User: The target is a YopX protein domain-containing protein from Bacillota: MRMKTGKYYIGDPCYVVEDQNDWIKLLEDTNYFENKNQSYKGQPIYCGGTAYGDGCYESNKGKCYGVDAGLLGIMPVEVIDIPETEAEFLGSIETFDKDFDVEIGKGLFIFGDIIIDTRE

The starting design is a 75-residue minibinder: QRYVPARAYRFTVTGPDGRRHVVRMIAAAPERRREYAESFGATVIVEEIDASEADPDGLNRFMALVRAYRDRLAQ

Folding the sequences together gives this model.
Amino acid sequence: MRMKTGKYYIGDPCYVVEDQNDWIKLLEDTNYFENKNQSYKGQPIYCGGTAYGDGCYESNKGKCYGVDAGLLGIMPVEVIDIPETEAEFLGSIETFDKDFDVEIGKGLFIFGDIIIDTRE
Amino acid sequence: QRYVPARAYRFTVTGPDGRRHVVRMIAAAPERRREYAESFGATVIVEEIDASEADPDGLNRFMALVRAYRDRLAQ
Repeated sequence: MRMKTGKYYIGDPCYVVEDQNDWIKLLEDTNYFENKNQSYKGQPIYCGGTAYGDGCYESNKGKCYGVDAGLLGIMPVEVIDIPETEAEFLGSIETFDKDFDVEIGKGLFIFGDIIIDTRE
Repeated sequence: QRYVPARAYRFTVTGPDGRRHVVRMIAAAPERRREYAESFGATVIVEEIDASEADPDGLNRFMALVRAYRDRLAQ
């Protein structure tokens, strides 16, 4: 998958979708994030399940990501329901200055040069 | 690539208005939850508790509480 240059939230999507009805709809629309192509508010997103469910998972950059819905993903900052400064307490806000590749599957999360391998 | 399991915690949250709330929940990153609440002027004490004491709706209650502080500060 290919994403456009821009600013993105990386983390558990449950923290950044405030409305419960929106959350339920997102789960339904994505088949609980099993679909390869996912969207939220008209923008592509990519989320998936972690290998051990809830917990804290470290990236190759040394940042720990807290997970309370057993999920990790990437969402453009334009579509998250909370301010970027708030989201930084719940995941990370990352700027990609070029288009980048995304790969998610079987507990492996690759967002350009950021790798979160939850299987280890 | 370190994995740390989620555990149960009691969050004692004193808001910027001085009012005190207690939330018991499973949390993956309790210190980041404390920092989040404190970014809006709360004071938070975090104490690990037995998993059987966790409120299954606790995360939702915690997020709603902290976001109420956010919204009051925006007034």

What is the site like?

Advisor: On the target, it spans strand residues G55 to S59, K63, C64, G66 and V67, helix residues Y15, E86, F89 and L90, and loops carrying Y52 and the acidic E18, D54, D68 and E120. All structures and effects on binding here are a model's presumably reasonable estimates, not measurements. Each candidate is built on and compared with the best design so far, the template.

User: The first candidate has the binder replacements V4R, A27V and E35L. How does it fare?

Advisor: The combination is predicted to be neutral. These replacements lie in the N-terminal loop, second strand and first helix, respectively. Neither the starting design nor this candidate can be placed reliably on the target, so there are no contacts to compare. The start remains the template.

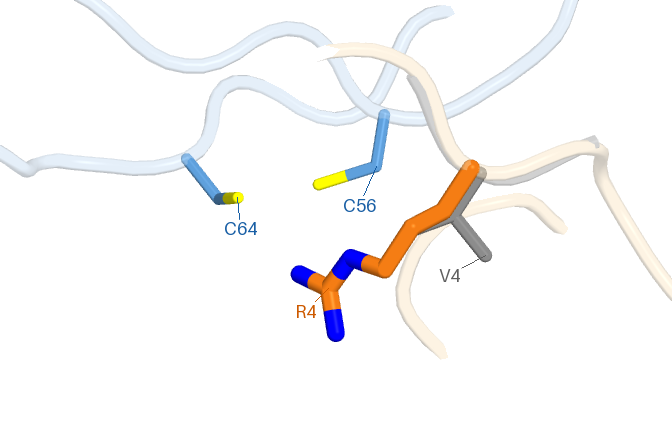
V4R near target C56 and C64, with the old side chain gray, the new one orange and target residues blue. Each close-up shows one of several predicted models, with close polar atoms joined by dashes; the description keeps to bonds found in a majority of the models.

User: What about V4T alone?

Advisor: V4T is superior by the score and becomes the template. The binder now has a defined placement, with a backbone-to-backbone hydrogen bond between its T4 and target C56. Threonine keeps valine's branched shape but trades a methyl for a hydroxyl. Valine could make the same backbone bond, so the side chain's contribution is unclear.

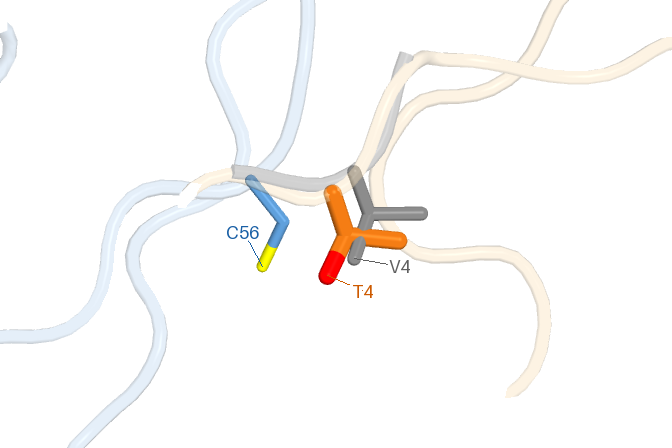
V4T beside target C56.

User: And Q1H, E35I and F40R?

Advisor: They are predicted to be deleterious and are dropped. In the template, binder Q1 grazes target E58 and E120, while E35 and F40 in the first helix rest on target F89 and E86, respectively. The candidate loses its reliable placement, and no single replacement can be blamed.

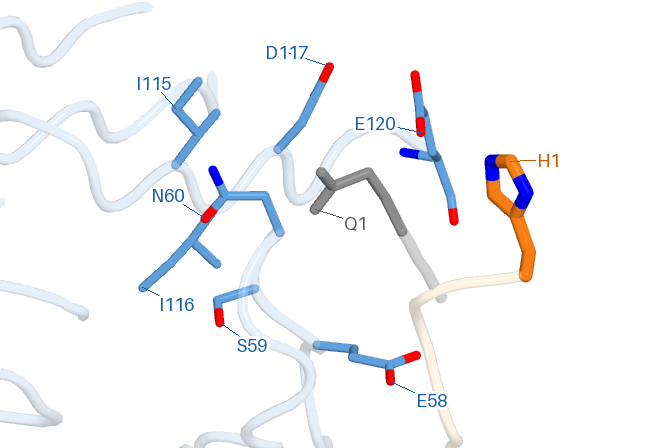
Q1H, with the variant laid onto the earlier design's pose, near target E58, N60 and E120.

User: What happens with R32K and E35A?

Advisor: The candidate is inferior by the score, so the template stays. Binder R32, despite lying near the like-charged target K63, hydrogen-bonds to the backbone of target E88 and F89. It also leans on F89, as does binder E35. With both replaced, the placement becomes uncertain. Lysine may be unable to reproduce arginine's bonds, but its effect is not isolated.

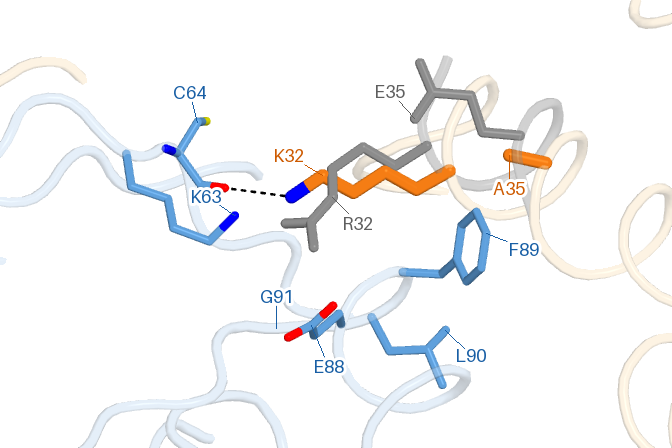
R32K and E35A near target K63, E88 and F89.

User: How about Q1K, T4Y and R32Q?

Advisor: This set is predicted to be beneficial, and all three carry forward. Binder K1 only brushes target E58. Binder Y4 keeps the backbone bond and lays its ring against target C56 and C64. Binder Q32 gives up arginine's contacts for a hydrogen bond to the backbone of target C64. Removing a positive charge beside target K63 plausibly helps, though the credit belongs to the set.

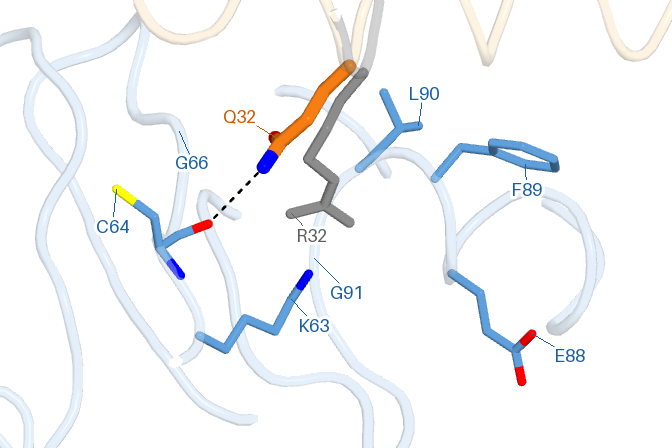
R32Q near target K63, C64 and F89.

User: What does R70K do, in the second helix?

Advisor: By the score it is inferior, and arginine stays. Binder R70 forms salt bridges with target E18 and E86, whereas K70 reaches only E86. Binder R67 also loses its bridge to target E86 and its bond to the backbone of target Y15. Arginine's broad guanidinium group probably spans the two carboxylates better than lysine's single amine.

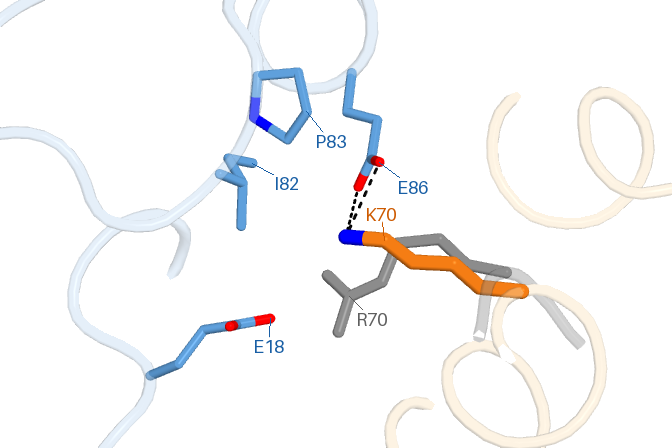
R70K with target E18, I82, P83 and E86.

User: And Y4T, R33H and E35A together?

Advisor: They give a candidate that is superior by the score, the new template. Binder T4 loses the ring's packing but keeps the backbone bond. In the first helix, H33 still lies against target Y15, without arginine's hydrogen bond to it, and meets target D68 through a hydrogen bond instead of a salt bridge. Binder A35 still touches target F89.

Elsewhere, binder Q32 moves from target C64 to L90, binder M63 gains target Y15, and binder R67 loses its bridge to target E86. Added packing may outweigh the lost polar contacts.

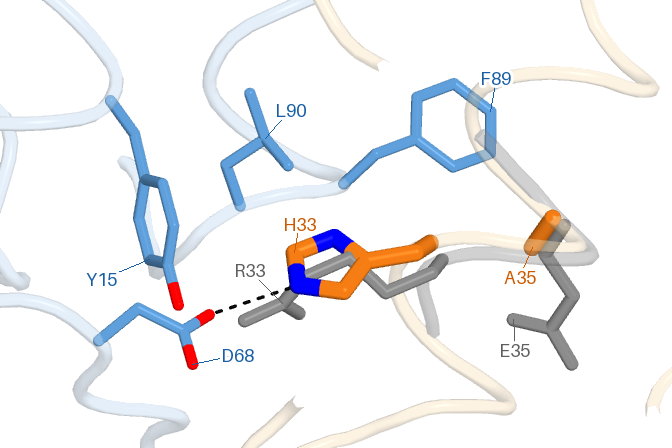
R33H and E35A with target Y15, D68, F89 and L90.

User: What comes of K1E and L59V?

Advisor: The pair is predicted to be strongly deleterious and is discarded. Binder K1 rests against target E120, which E1 hardly reaches. In the second helix, V59 touches target D68 as leucine does, while binder M63 shifts from target Y15 to L90. Repulsion between the glutamates is plausible, but the shorter valine may also matter.

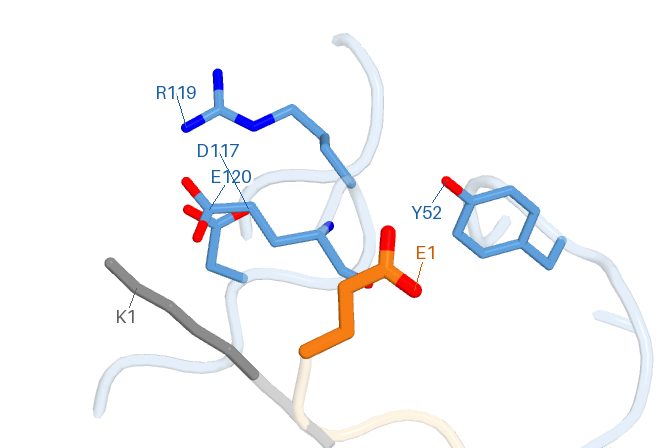
K1E near target Y52, D117, R119 and E120.

User: How do R2K and T4Y compare?

Advisor: They come out about level by the score, leaving the template unchanged. Binder K2 keeps arginine's backbone pairing with target E58, and Y4 keeps the pairing with target C56 while adding contact with C56 and C64. This stretch seems to depend more on its backbone than on extra packing.

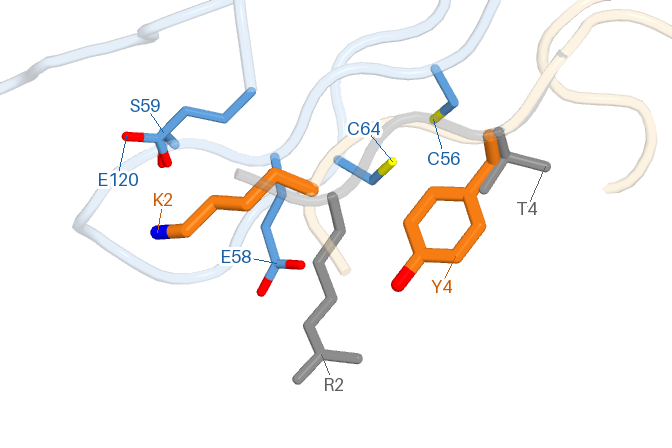
R2K and T4Y beside target C56, E58 and C64.

User: What about Y3F and A35M?

Advisor: The predicted effect is neutral, and neither is kept. Binder Y3 sits against target Y52 and Y57 and hydrogen-bonds to the backbone of D54. Phenylalanine loses that bond, retains both aromatic neighbours and adds target G55. Binder M35 touches target F89 as alanine does. The ring at position 3 may matter more than its hydroxyl.

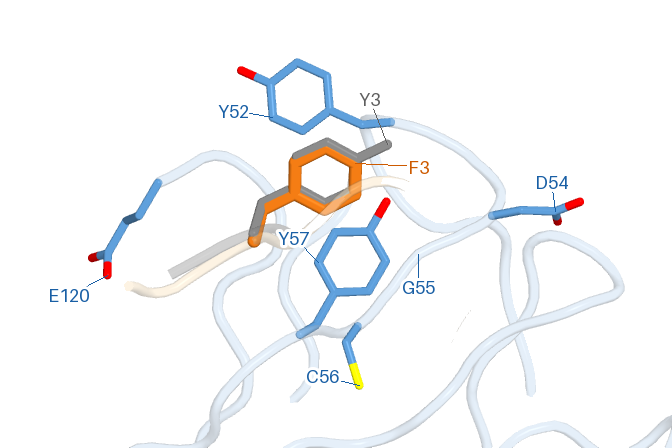
Y3F among target Y52, D54, G55 and Y57.

User: And Y36T with S39G, in the first helix?

Advisor: This candidate roughly ties by the score, so the template stands. Binder T36 loses tyrosine's hydrogen bond to target E86 but still touches E86, F89 and L90. Binder G39 loses serine's contact with target F89. Binder R70 gains target P83, while R67 loses its bond to the backbone of target Y15. Smaller side chains appear tolerable here.

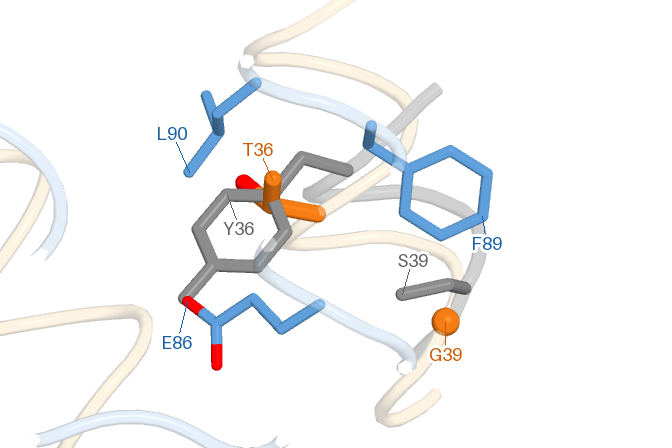
Y36T and S39G facing target E86, F89 and L90.

User: What does P5N do?

Advisor: It is predicted to be deleterious, and proline stays. Binder P5 only skims target G55, and N5 has no lasting contact. Yet binder R2, Y3 and T4 lose their hydrogen bonds to target E58, D54 and C56, respectively, while binder A28 picks up contact with D54. Proline's ring restricts the backbone, so it probably holds the preceding residues in a shape suited to pairing.

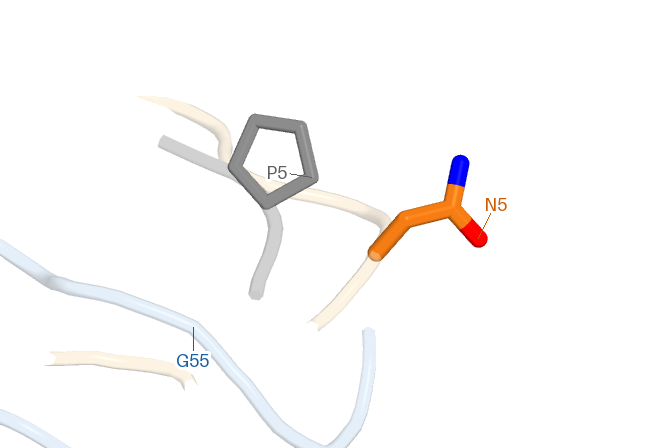
P5N beside target G55.

User: How do Y36W and V46I fare?

Advisor: Together they are superior by the score, and both enter the template. Binder W36, like tyrosine, hydrogen-bonds to target E86 and lies against E86, F89 and L90. Position 46, in the binder's third strand, makes no steady contact either way. Binder Q32 gains a hydrogen bond to target Y15 as R67 loses one to that residue's backbone. The larger indole may cover the hydrophobic patch better, though an indirect effect of I46 is possible.

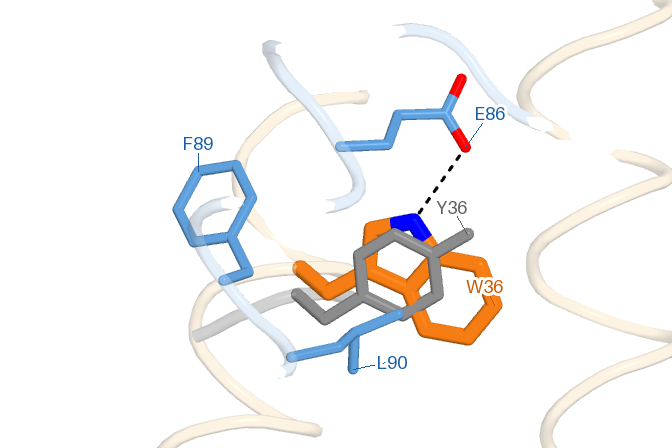
Y36W against target E86, F89 and L90.

User: What about R2N and A35I?

Advisor: The candidate is far inferior by the score and is set aside. In this template, binder R2 only grazes target C56, Y57 and E58, whereas N2 makes backbone bonds with E58 and E120. Binder I35 still touches target F89, and R70 stops packing against target E86. The contacts do not explain so large a drop, although β-branched isoleucine generally suits a helix less well than alanine.

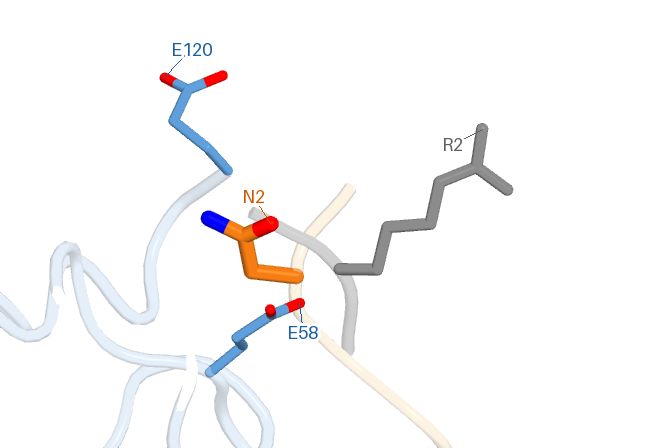
R2N with target E58 and E120.

User: And S52D?

Advisor: It is predicted to be neutral and is not adopted. Neither side chain at this binder loop position engages the target. Binder R2 gains some packing against target E58, with no evident benefit.

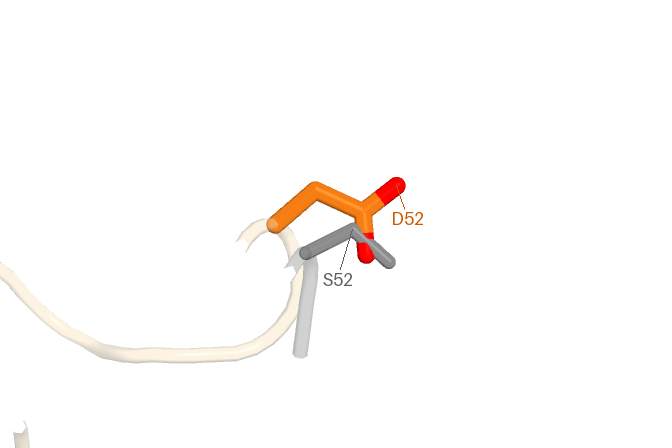
S52D, with no target residue close enough to draw.

User: What happens with K1N and R70A?

Advisor: The prediction is deleterious, so both original residues stay. Binder K1 lies against target N60 and E120 and bonds to E120 through its backbone, while N1 scarcely reaches E120. Binder A70 loses the salt bridges to target E18 and E86. A new bridge from binder R2 to target E58 apparently cannot offset removing two positive charges from an acidic site.

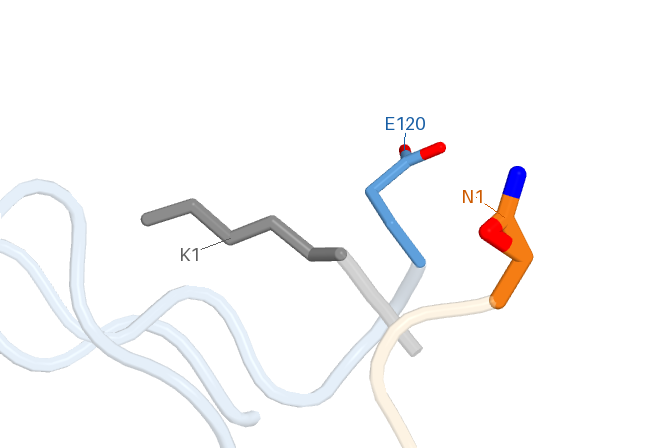
K1N near target E120, with the old binder laid onto the new pose.

User: How about V23F and R72L?

Advisor: By the score this candidate is superior, and it becomes the template. Binder positions 23, in the second strand, and 72, in the second helix, make no lasting target contact before or after, and binder K1 loses its packing against target E120. The contacts do not account for the gain, which might arise within the binder's own fold.

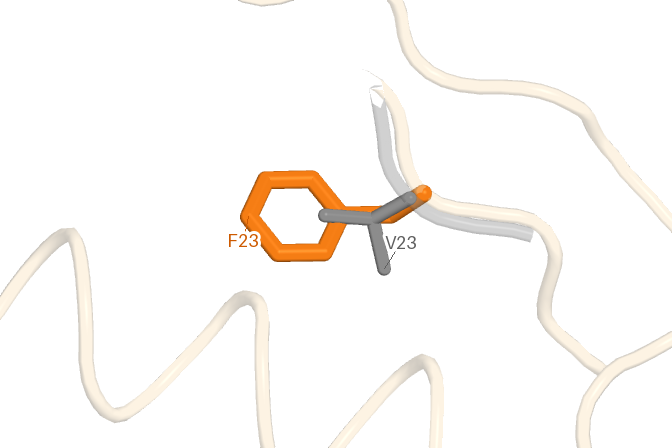
V23F, with no target residue near enough to show.

User: What do K1S, R67K and R70K do?

Advisor: They are predicted to be strongly deleterious, and none is kept. Binder S1 bonds to the backbone of target E58 and D117, where K1 merely brushes E58. Binder K67 adds a salt bridge to arginine's packing against target E18, and R2 gains one with target E58. However, binder K70 loses the bridge to E18, and M63 leaves target Y15. The loss at position 70 echoes R70K alone, but may not explain the whole drop.

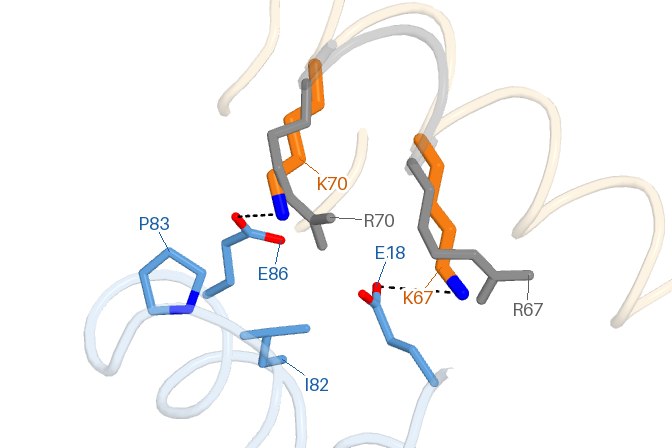
R70K and R67K near target E18, I82, P83 and E86.

User: And M25L with H33K?

Advisor: The pair is predicted to be beneficial and carries forward. Binder K33 keeps histidine's packing against target Y15, adds a hydrogen bond to it, and replaces the hydrogen bond to target D68 with a salt bridge. Binder Q32 leaves target Y15 and L90 for the backbone of C64. Position 25, in the binder's second strand, has no steady contact with either side chain. Lysine's charge plausibly suits D68, but R33 makes the same contacts in an earlier template, so charge may not be the whole reason, and L25 may contribute.

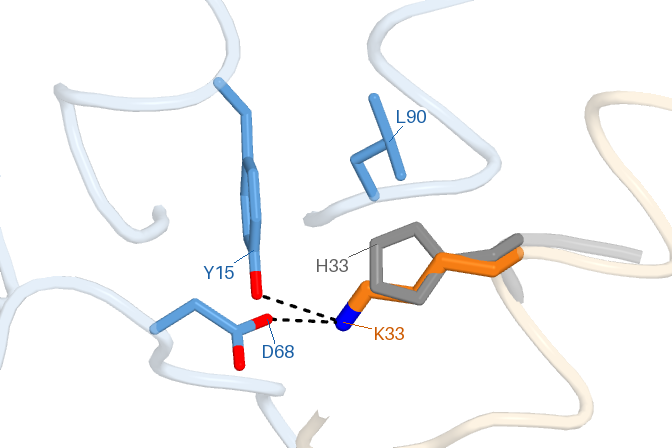
H33K with target Y15, D68 and L90.

User: Which design is best overall?

Advisor: That last candidate, which is far superior to the start by the score and has a confidently predicted interface. It carries Q1K, V4T, V23F, M25L, R32Q, R33K, E35A, Y36W, V46I and R72L.

Its sequence is: KRYTPARAYRFTVTGPDGRRHVFRLIAAAPEQKRAWAESFGATVIIEEIDASEADPDGLNRFMALVRAYRDLLAQ

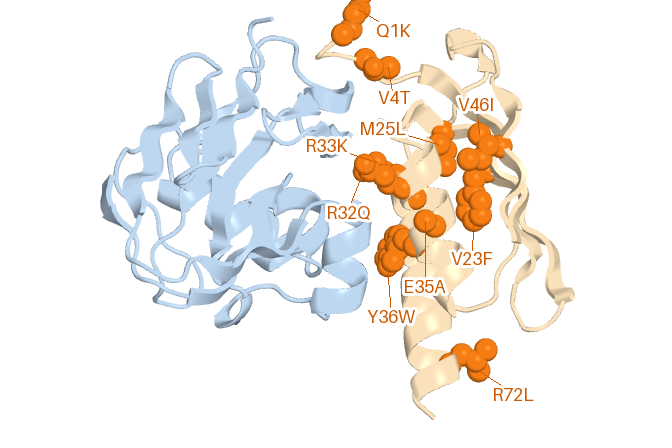
The final complex, with the target pale blue, the binder pale orange and side chains that differ from the start as orange spheres.

User: What does this target want from a binder?

Advisor: The predictions favor an N-terminal loop whose positions 2 and 4 pair through their backbones with target E58 and C56. That loop does well with an aromatic residue at 3 against target Y52 and Y57, threonine or tyrosine at 4, and proline at 5. Binder A28, in another loop, fits against target G55, G66 and V67.

In the binder's first helix, they favor uncharged Q32 by target C64, K33 between target Y15 and D68, A35 against target F89, and W36 across target E86, F89 and L90, although each arrives alongside other replacements. In the second helix, binder L59 and M63 cover target D68 and Y15, R67 pairs with target E18, and R70 bridges target E18 and E86.

The clearest things to avoid are P5N and R70K, each predicted to be deleterious alone. Replacing binder K1 or putting isoleucine at 35 also appears only in inferior candidates, though never in isolation. Extra hydrogen bonds or salt bridges elsewhere do not by themselves ensure better predicted binding.